The target is a helix-turn-helix transcriptional regulator from Priestia.

Target sequence: MKLKNKSTDEKEIKLEIGRRIREQRKANGFKTSQTYRNLDIPRTTYTGYEMGSRTPDPATMKRIANYLNTTVSYLMCETDDPEIKQSTSSFEEILEEKSLTIGGKPLTEEQWAALYSTLKDINEQNEKNTKH

Starting binder sequence: SAKNLSKAERKKLKKQDRKQLAVDFLTQNGASQQQIQQALQAIEAADDDDDDDDDDDDEVIDLMKAILA

Computed backbone of the complex, before any changes:
């Protein structure tokens, strides 16, 4: 979390980390006891994590994020998106972004047209292969 | 273990379990004896909905946040 203002302090960040841990546990439908038992964390220690009076060390934070189906980046307030991102882009996303570079250069309009035609043909062939 | 607990016995054990969490956590976090007693009284007075198998630490956590605030 990069802030230009000095209004955010360490205590507020720890409280938000705890709120996010609790939020994600509840979003998964997990009980508090499920969570600390399955993670092998003492009950009062885990309670401290959710209240923001304790912050997990990096290894524990990774285990918590994995268990709660989210990312360390979200729990640590480095992003506001709790979801695990797939690294692959869909055909439609590649075309809409036009941000793809080859060898560090953006594609030209002609190269995009050729890529689109090729991807369209591949997609049509895949749909034929997956039909009943 | 004893899976044949009555509804009343489960309520009593649930309250005792919540009280133990409150005492342990509040003591570890420097709460005064008055704050601990406040938590214990609130847990004892709470409405006992024991049809629910959910872990009720959320309610105790909220109570402790309010007391320590």

All structures and outcomes here are computed predictions, untested by experiment.

## Round 1

Q: The binder's Asp62, in helix 3, forms a salt bridge with the target's Arg22. What does p.Asp62Ala do?

A: The modelled interface deteriorates, and the starting design remains the reference. The variant cannot be placed reliably on the target. Alanine has no charge to offer arginine, so the salt bridge probably helps anchor this helix.

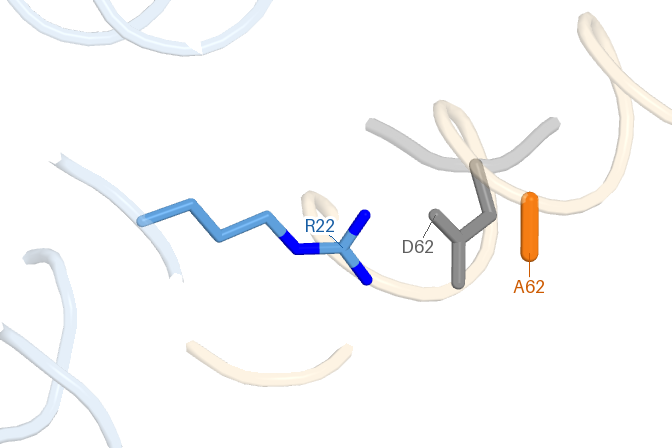
The change p.Asp62Ala beside Arg22, with the old side chain in gray, the new one in orange and the target in blue. In every panel, a dashed line is a polar contact in that particular model; a bond that most other predictions lack is treated as absent in the text.

## Round 2

Q: In the same helix, Asp58 forms salt bridges with target Arg22 and Arg25 and a backbone hydrogen bond with Arg22, while lying near the like-charged Glu50. How does p.Asp58Glu fare?

A: It underperforms in silico and is dropped. No dependable binding position emerges. Glutamate keeps the charge but adds a methylene group, which may fit poorly among these closely spaced charges.

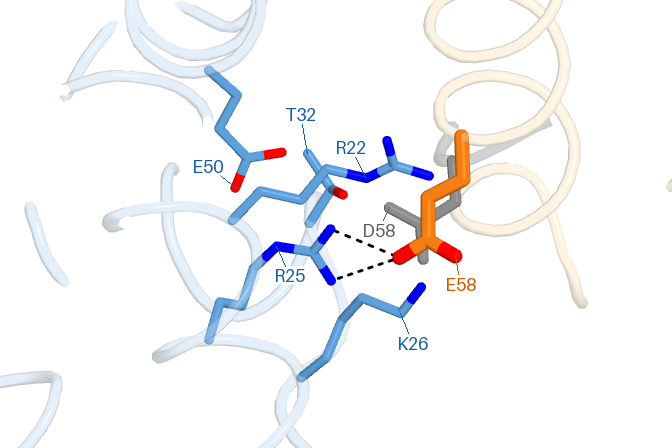
The change p.Asp58Glu among target Arg22, Arg25, Lys26, Thr32 and Glu50.

## Round 3

Q: Binder Asp57 rests against target Thr32 and pairs with Arg43, while Asp58 and Asp62 both engage Arg22. What follows from combining p.Asp57Glu, p.Asp58Pro and p.Asp62Asn?

A: The variant scores below the reference and is discarded. Its placement is uncertain. Two negative charges vanish and proline may distort helix 3, but no single change can be blamed.

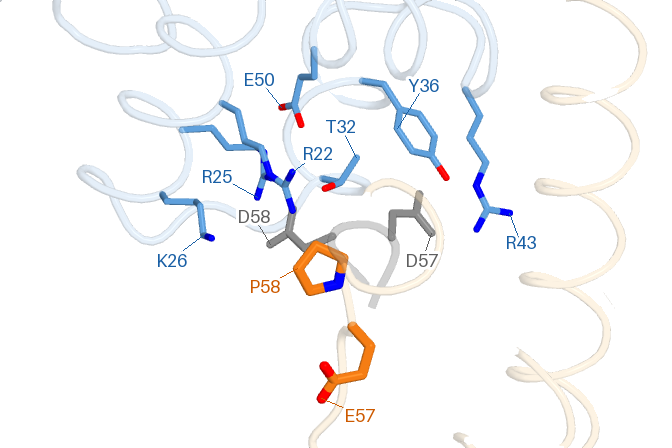
The changes p.Asp57Glu and p.Asp58Pro, overlaid on the reference pose near target Arg22, Arg25, Thr32 and Arg43.

## Round 4

Q: What happens when p.Asp62Glu lengthens the binder side chain that pairs with target Arg22?

A: The reference outperforms it in silico and stays. Again the binder's position is unresolved. Since both alanine and glutamate lose ground here, the site seems to need a negative charge at aspartate's shorter reach.

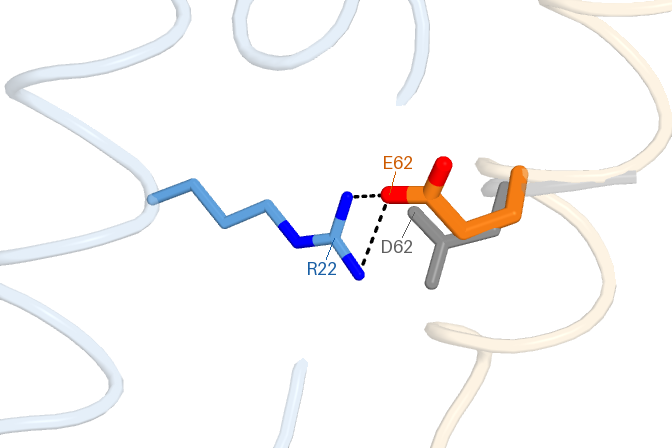
The change p.Asp62Glu beside target Arg22.

## Round 5

Q: Ala46 lies in a binder loop and makes no lasting contact with the target. What is the effect of p.Ala46Met?

A: The modelled interface improves, and this becomes the reference. Met46 makes no lasting contact either. Elsewhere, Asp56 gains a hydrogen bond to target Thr32 and Asp58 a salt bridge with Lys26, while Asp55 stops packing against Lys31. The effect may be indirect, through the loop's shape.

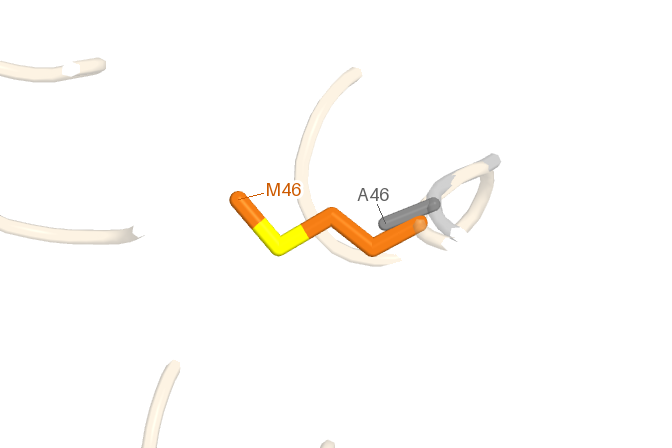
The change p.Ala46Met, with no target residue near enough to show.

## Round 6

Q: The binder's loop residue Asp56 hydrogen-bonds to the backbones and side chains of target Thr32 and Ser33. How does p.Asp56Ser compare?

A: It scores far below the reference and is set aside. No trustworthy arrangement of the complex is found. Serine's short hydroxyl probably cannot replace a carboxylate that accepts several hydrogen bonds at once.

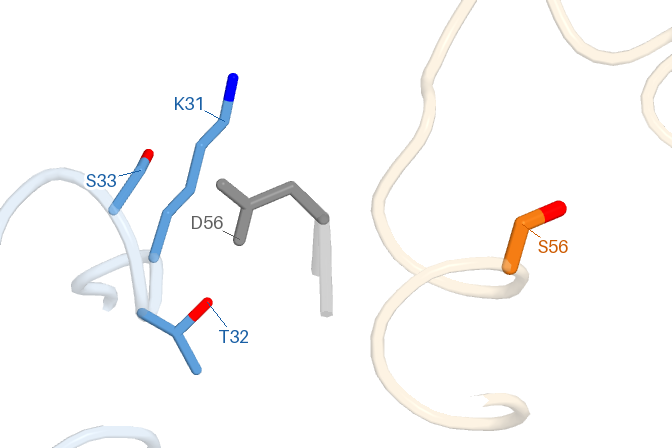
The change p.Asp56Ser, overlaid on the reference pose near target Lys31, Thr32 and Ser33.

## Round 7

Q: Leu21, in binder helix 1, packs against target Arg43. What does p.Leu21Phe bring?

A: The modelled interface improves greatly, giving a new reference. Phe21 covers Thr44 and Thr47 as well as Arg43, and binder Asn29 gains a hydrogen bond to Ser53. The broad ring likely suits the threonine methyl groups and arginine's hydrocarbon stretch, outweighing the loss of the two bonds gained in round 5.

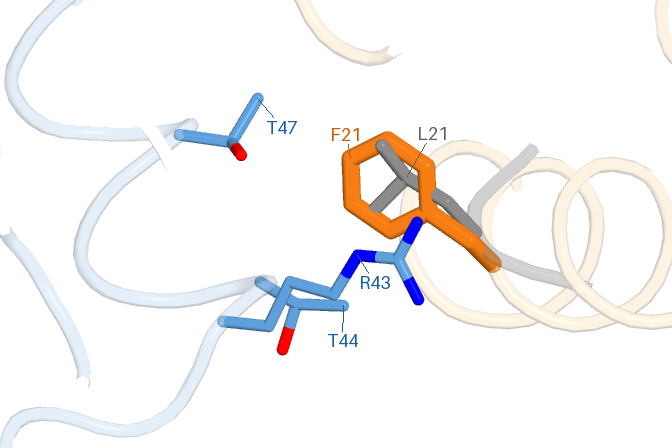
The change p.Leu21Phe against target Arg43, Thr44 and Thr47.

## Round 8

Q: Phe25, in helix 1, covers target Thr44, Thr47, Gly48 and Met51. Binder Asp57 engages Thr32 and Arg43, and Asp62 pairs with Arg22. How do p.Phe25Leu, p.Asp57Ala and p.Asp62Pro fare together?

A: They underperform badly in silico, and none is kept. The binder has no convincing placement. Losing a ring, losing two salt-bridging acids and putting proline in a helix could each contribute.

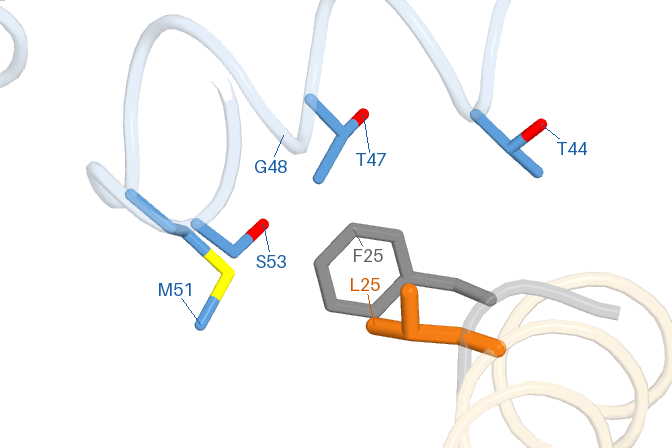
The change p.Phe25Leu, overlaid on the reference pose near target Thr44, Thr47, Gly48 and Met51.

## Round 9

Q: Binder Asp54 grazes target Lys31, Phe25 covers the patch around Gly48, and Asp58 bridges Arg22 and Arg25. What comes of p.Phe25Leu, p.Asp54Glu and p.Asp58Gln?

A: The modelled interface deteriorates sharply, so the reference stands. Leu25 keeps Thr44, Thr47 and Met51 but misses Gly48, and Glu54 still only grazes Lys31. Neutral Gln58 merely brushes Arg22, Arg25 and Lys26. The lost salt bridges and reduced packing are plausible causes, though their shares are unknown.

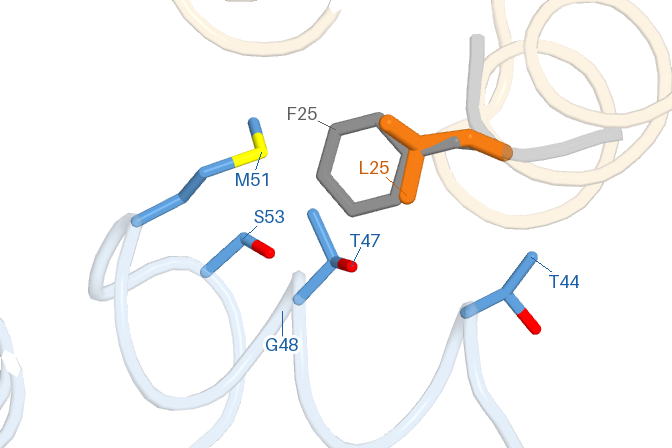
The change p.Phe25Leu near target Thr44, Thr47, Gly48 and Met51.

## Round 10

Q: Gln34, in binder helix 2, has no persistent target contact. What does p.Gln34Ala do?

A: It scores level with the reference and is not adopted. Ala34 also stays clear of the target, which probably explains the tolerance.

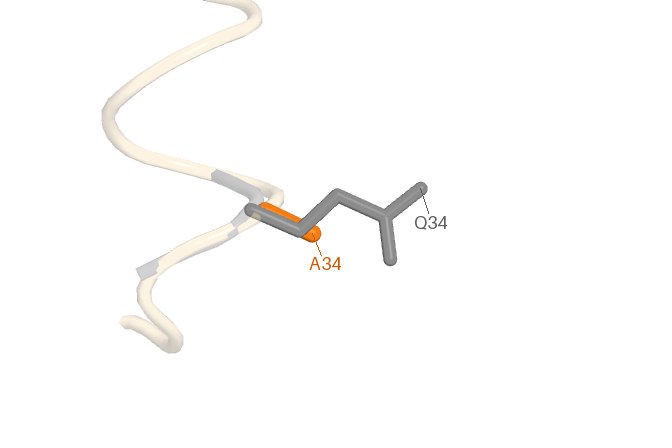
The change p.Gln34Ala, with no target residue close enough to appear.

## Round 11

Q: Binder Asp24 lightly touches target Thr44, and Asp55 skims Lys31, Thr32 and Ser33. Lys65 packs against Met51, near the like-charged Arg22. What results from p.Asp24Glu, p.Asp55Glu and p.Lys65Ala?

A: The trio outperforms the reference in silico and replaces it. Glu24 packs against Thr44, Glu55 only skims Lys31, and Ala65 just reaches Met51, against which binder Met64 now packs. Longer reach at position 24 and less repulsion at 65 may both help, but neither is tested alone.

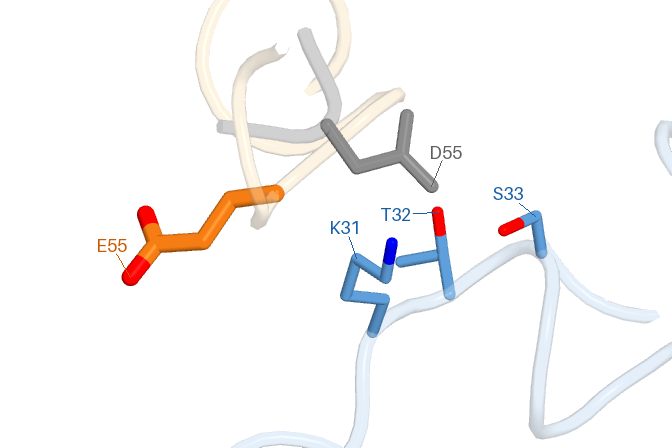
The change p.Asp55Glu near target Lys31, Thr32 and Ser33.

## Round 12

Q: The binder's Phe25 lies across target Thr44, Thr47, Gly48 and Met51. What is the effect of p.Phe25Ala alone?

A: The variant falls far below the reference in silico and is dropped. Ala25 makes no lasting contact. Binder Asn29 settles against Met51 and Ser53, and Asp56 bonds to Thr32's backbone, but helix 3 loosens: Asp57 loses a backbone hydrogen bond with Thr32, Asp58 its salt bridge with Arg22, and Ile61 its packing against Met51. The ring appears both to fill the space over side-chain-free Gly48 and to steady the wider interface.

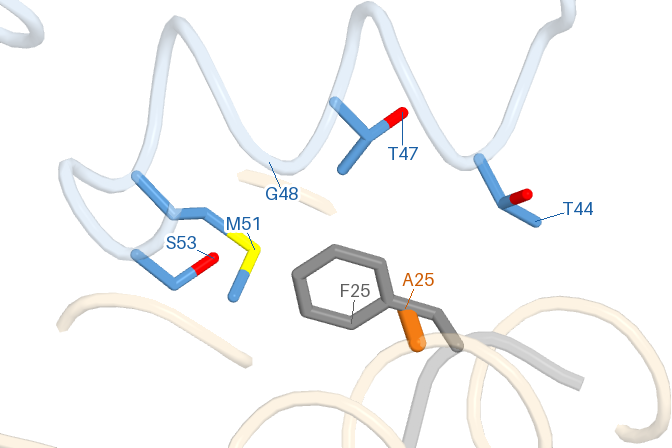
The change p.Phe25Ala facing target Thr44, Thr47, Gly48 and Met51.

## Round 13

Q: Binder Asp53 and Ala65 make glancing contact with target Lys31 and Met51 respectively, while Asp58 holds Arg22 and Arg25. How do p.Asp53Lys, p.Asp58Glu and p.Ala65Trp perform?

A: The modelled interface deteriorates markedly, and none is carried forward. Lys53 has no stable contact, while Trp65 packs against target Leu15 and Met51. Glu58 keeps both salt bridges but lacks the backbone hydrogen bond. Binder Asp57 loses its packing and backbone bond with Thr32, and Ile61 leaves Arg22. Helix 3 may be displaced, consistent with round 2, though bulky tryptophan or the reversed charge could also be responsible.

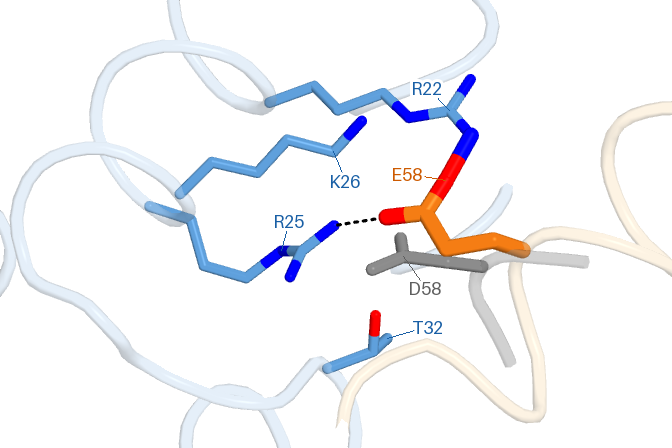
The change p.Asp58Glu among target Arg22, Arg25, Lys26 and Thr32.

## Round 14

Q: Asp52 sits in the binder's acidic loop without steadily touching the target. What does p.Asp52Glu do?

A: The modelled interface holds about steady, and the reference is retained. Glu52 finds no partner either, so length seems unimportant here. Binder Met64 loses its packing against target Met51 at little apparent cost.

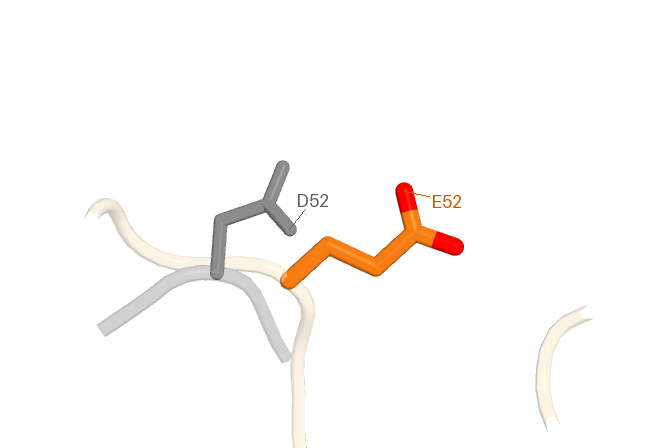
The change p.Asp52Glu, with no target residue within drawing range.

## Round 15

Q: Binder Phe21 covers target Arg43, Thr44 and Thr47. Asp53 brushes Lys31, and Asp56 brushes Lys31 and Thr32. What follows from p.Phe21Leu, p.Asp53Asn and p.Asp56Glu?

A: This combination scores far below the reference and is discarded. The binder cannot be positioned with any certainty. Undoing round 7's gain is a likely contributor, but the loop changes may matter too.

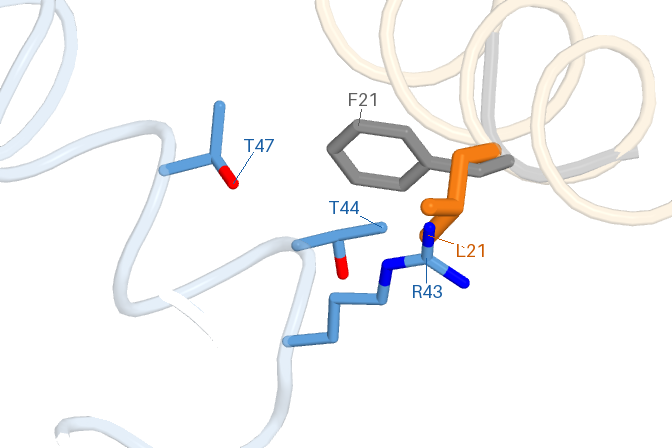
The change p.Phe21Leu, overlaid on the reference pose near target Arg43, Thr44 and Thr47.

## Round 16

Q: The binder's loop residue Asp54 packs against target Lys31. How does p.Asp54Ala compare?

A: The two perform about equally in silico, and Asp54 stays. Alanine still packs against Lys31, suggesting that this contact needs no negative charge.

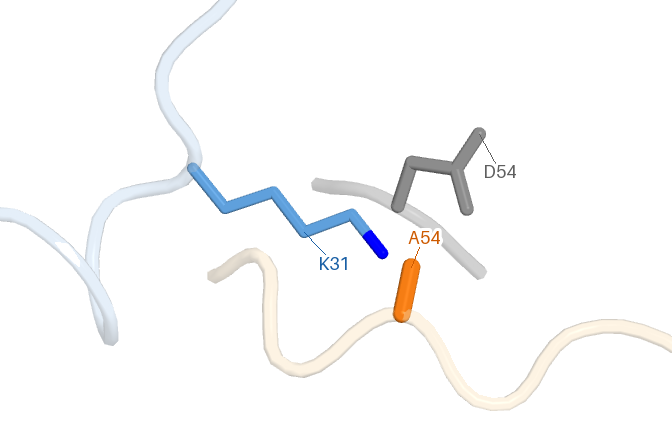
The change p.Asp54Ala beside target Lys31.

## What the predictions favor

The best design is the round 11 reference, carrying p.Leu21Phe, p.Asp24Glu, p.Ala46Met, p.Asp55Glu and p.Lys65Ala. It scores far above the start, and its interface is confidently predicted.

Final binder sequence: SAKNLSKAERKKLKKQDRKQFAVEFLTQNGASQQQIQQALQAIEAMDDDDDDDDEDDDEVIDLMAAILA

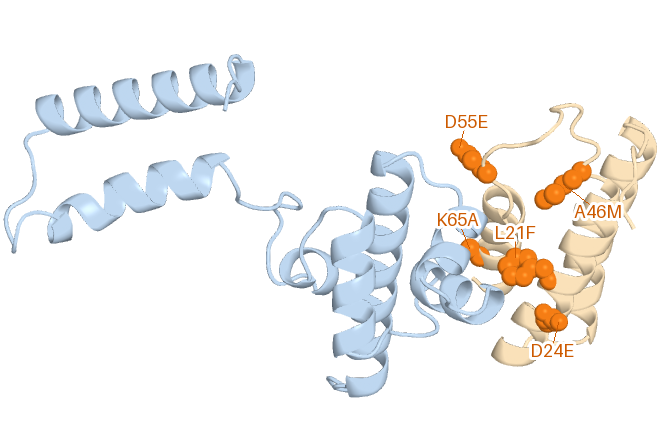
The final complex, with the target in pale blue, the binder in pale orange and side chains that differ from the start as orange spheres.

The predictions favor aromatic rings at binder positions 21 and 25, covering the target surface formed by Arg43, Thr44, Thr47, Gly48 and Met51. Ile61 and Met64 add nonpolar packing against Met51, and Gln28 and Asn29 hydrogen-bond to target Thr44 and Ser53.

Around this patch, they favor short acidic side chains facing the target's arginines: Asp58 for Arg22 and Arg25, and Asp62 for Arg22. Binder Asp17 and Asp57 pair with Arg43, though neither is tested alone. Met46 helps for reasons that remain unclear, and Glu24, Glu55 and Ala65 are supported only as a group. Binder positions 34, 52 and 54 tolerate the substitutions tried.

The changes to avoid, by these predictions, are shrinking either ring, neutralizing or lengthening Asp58 or Asp62, and replacing Asp56 with serine.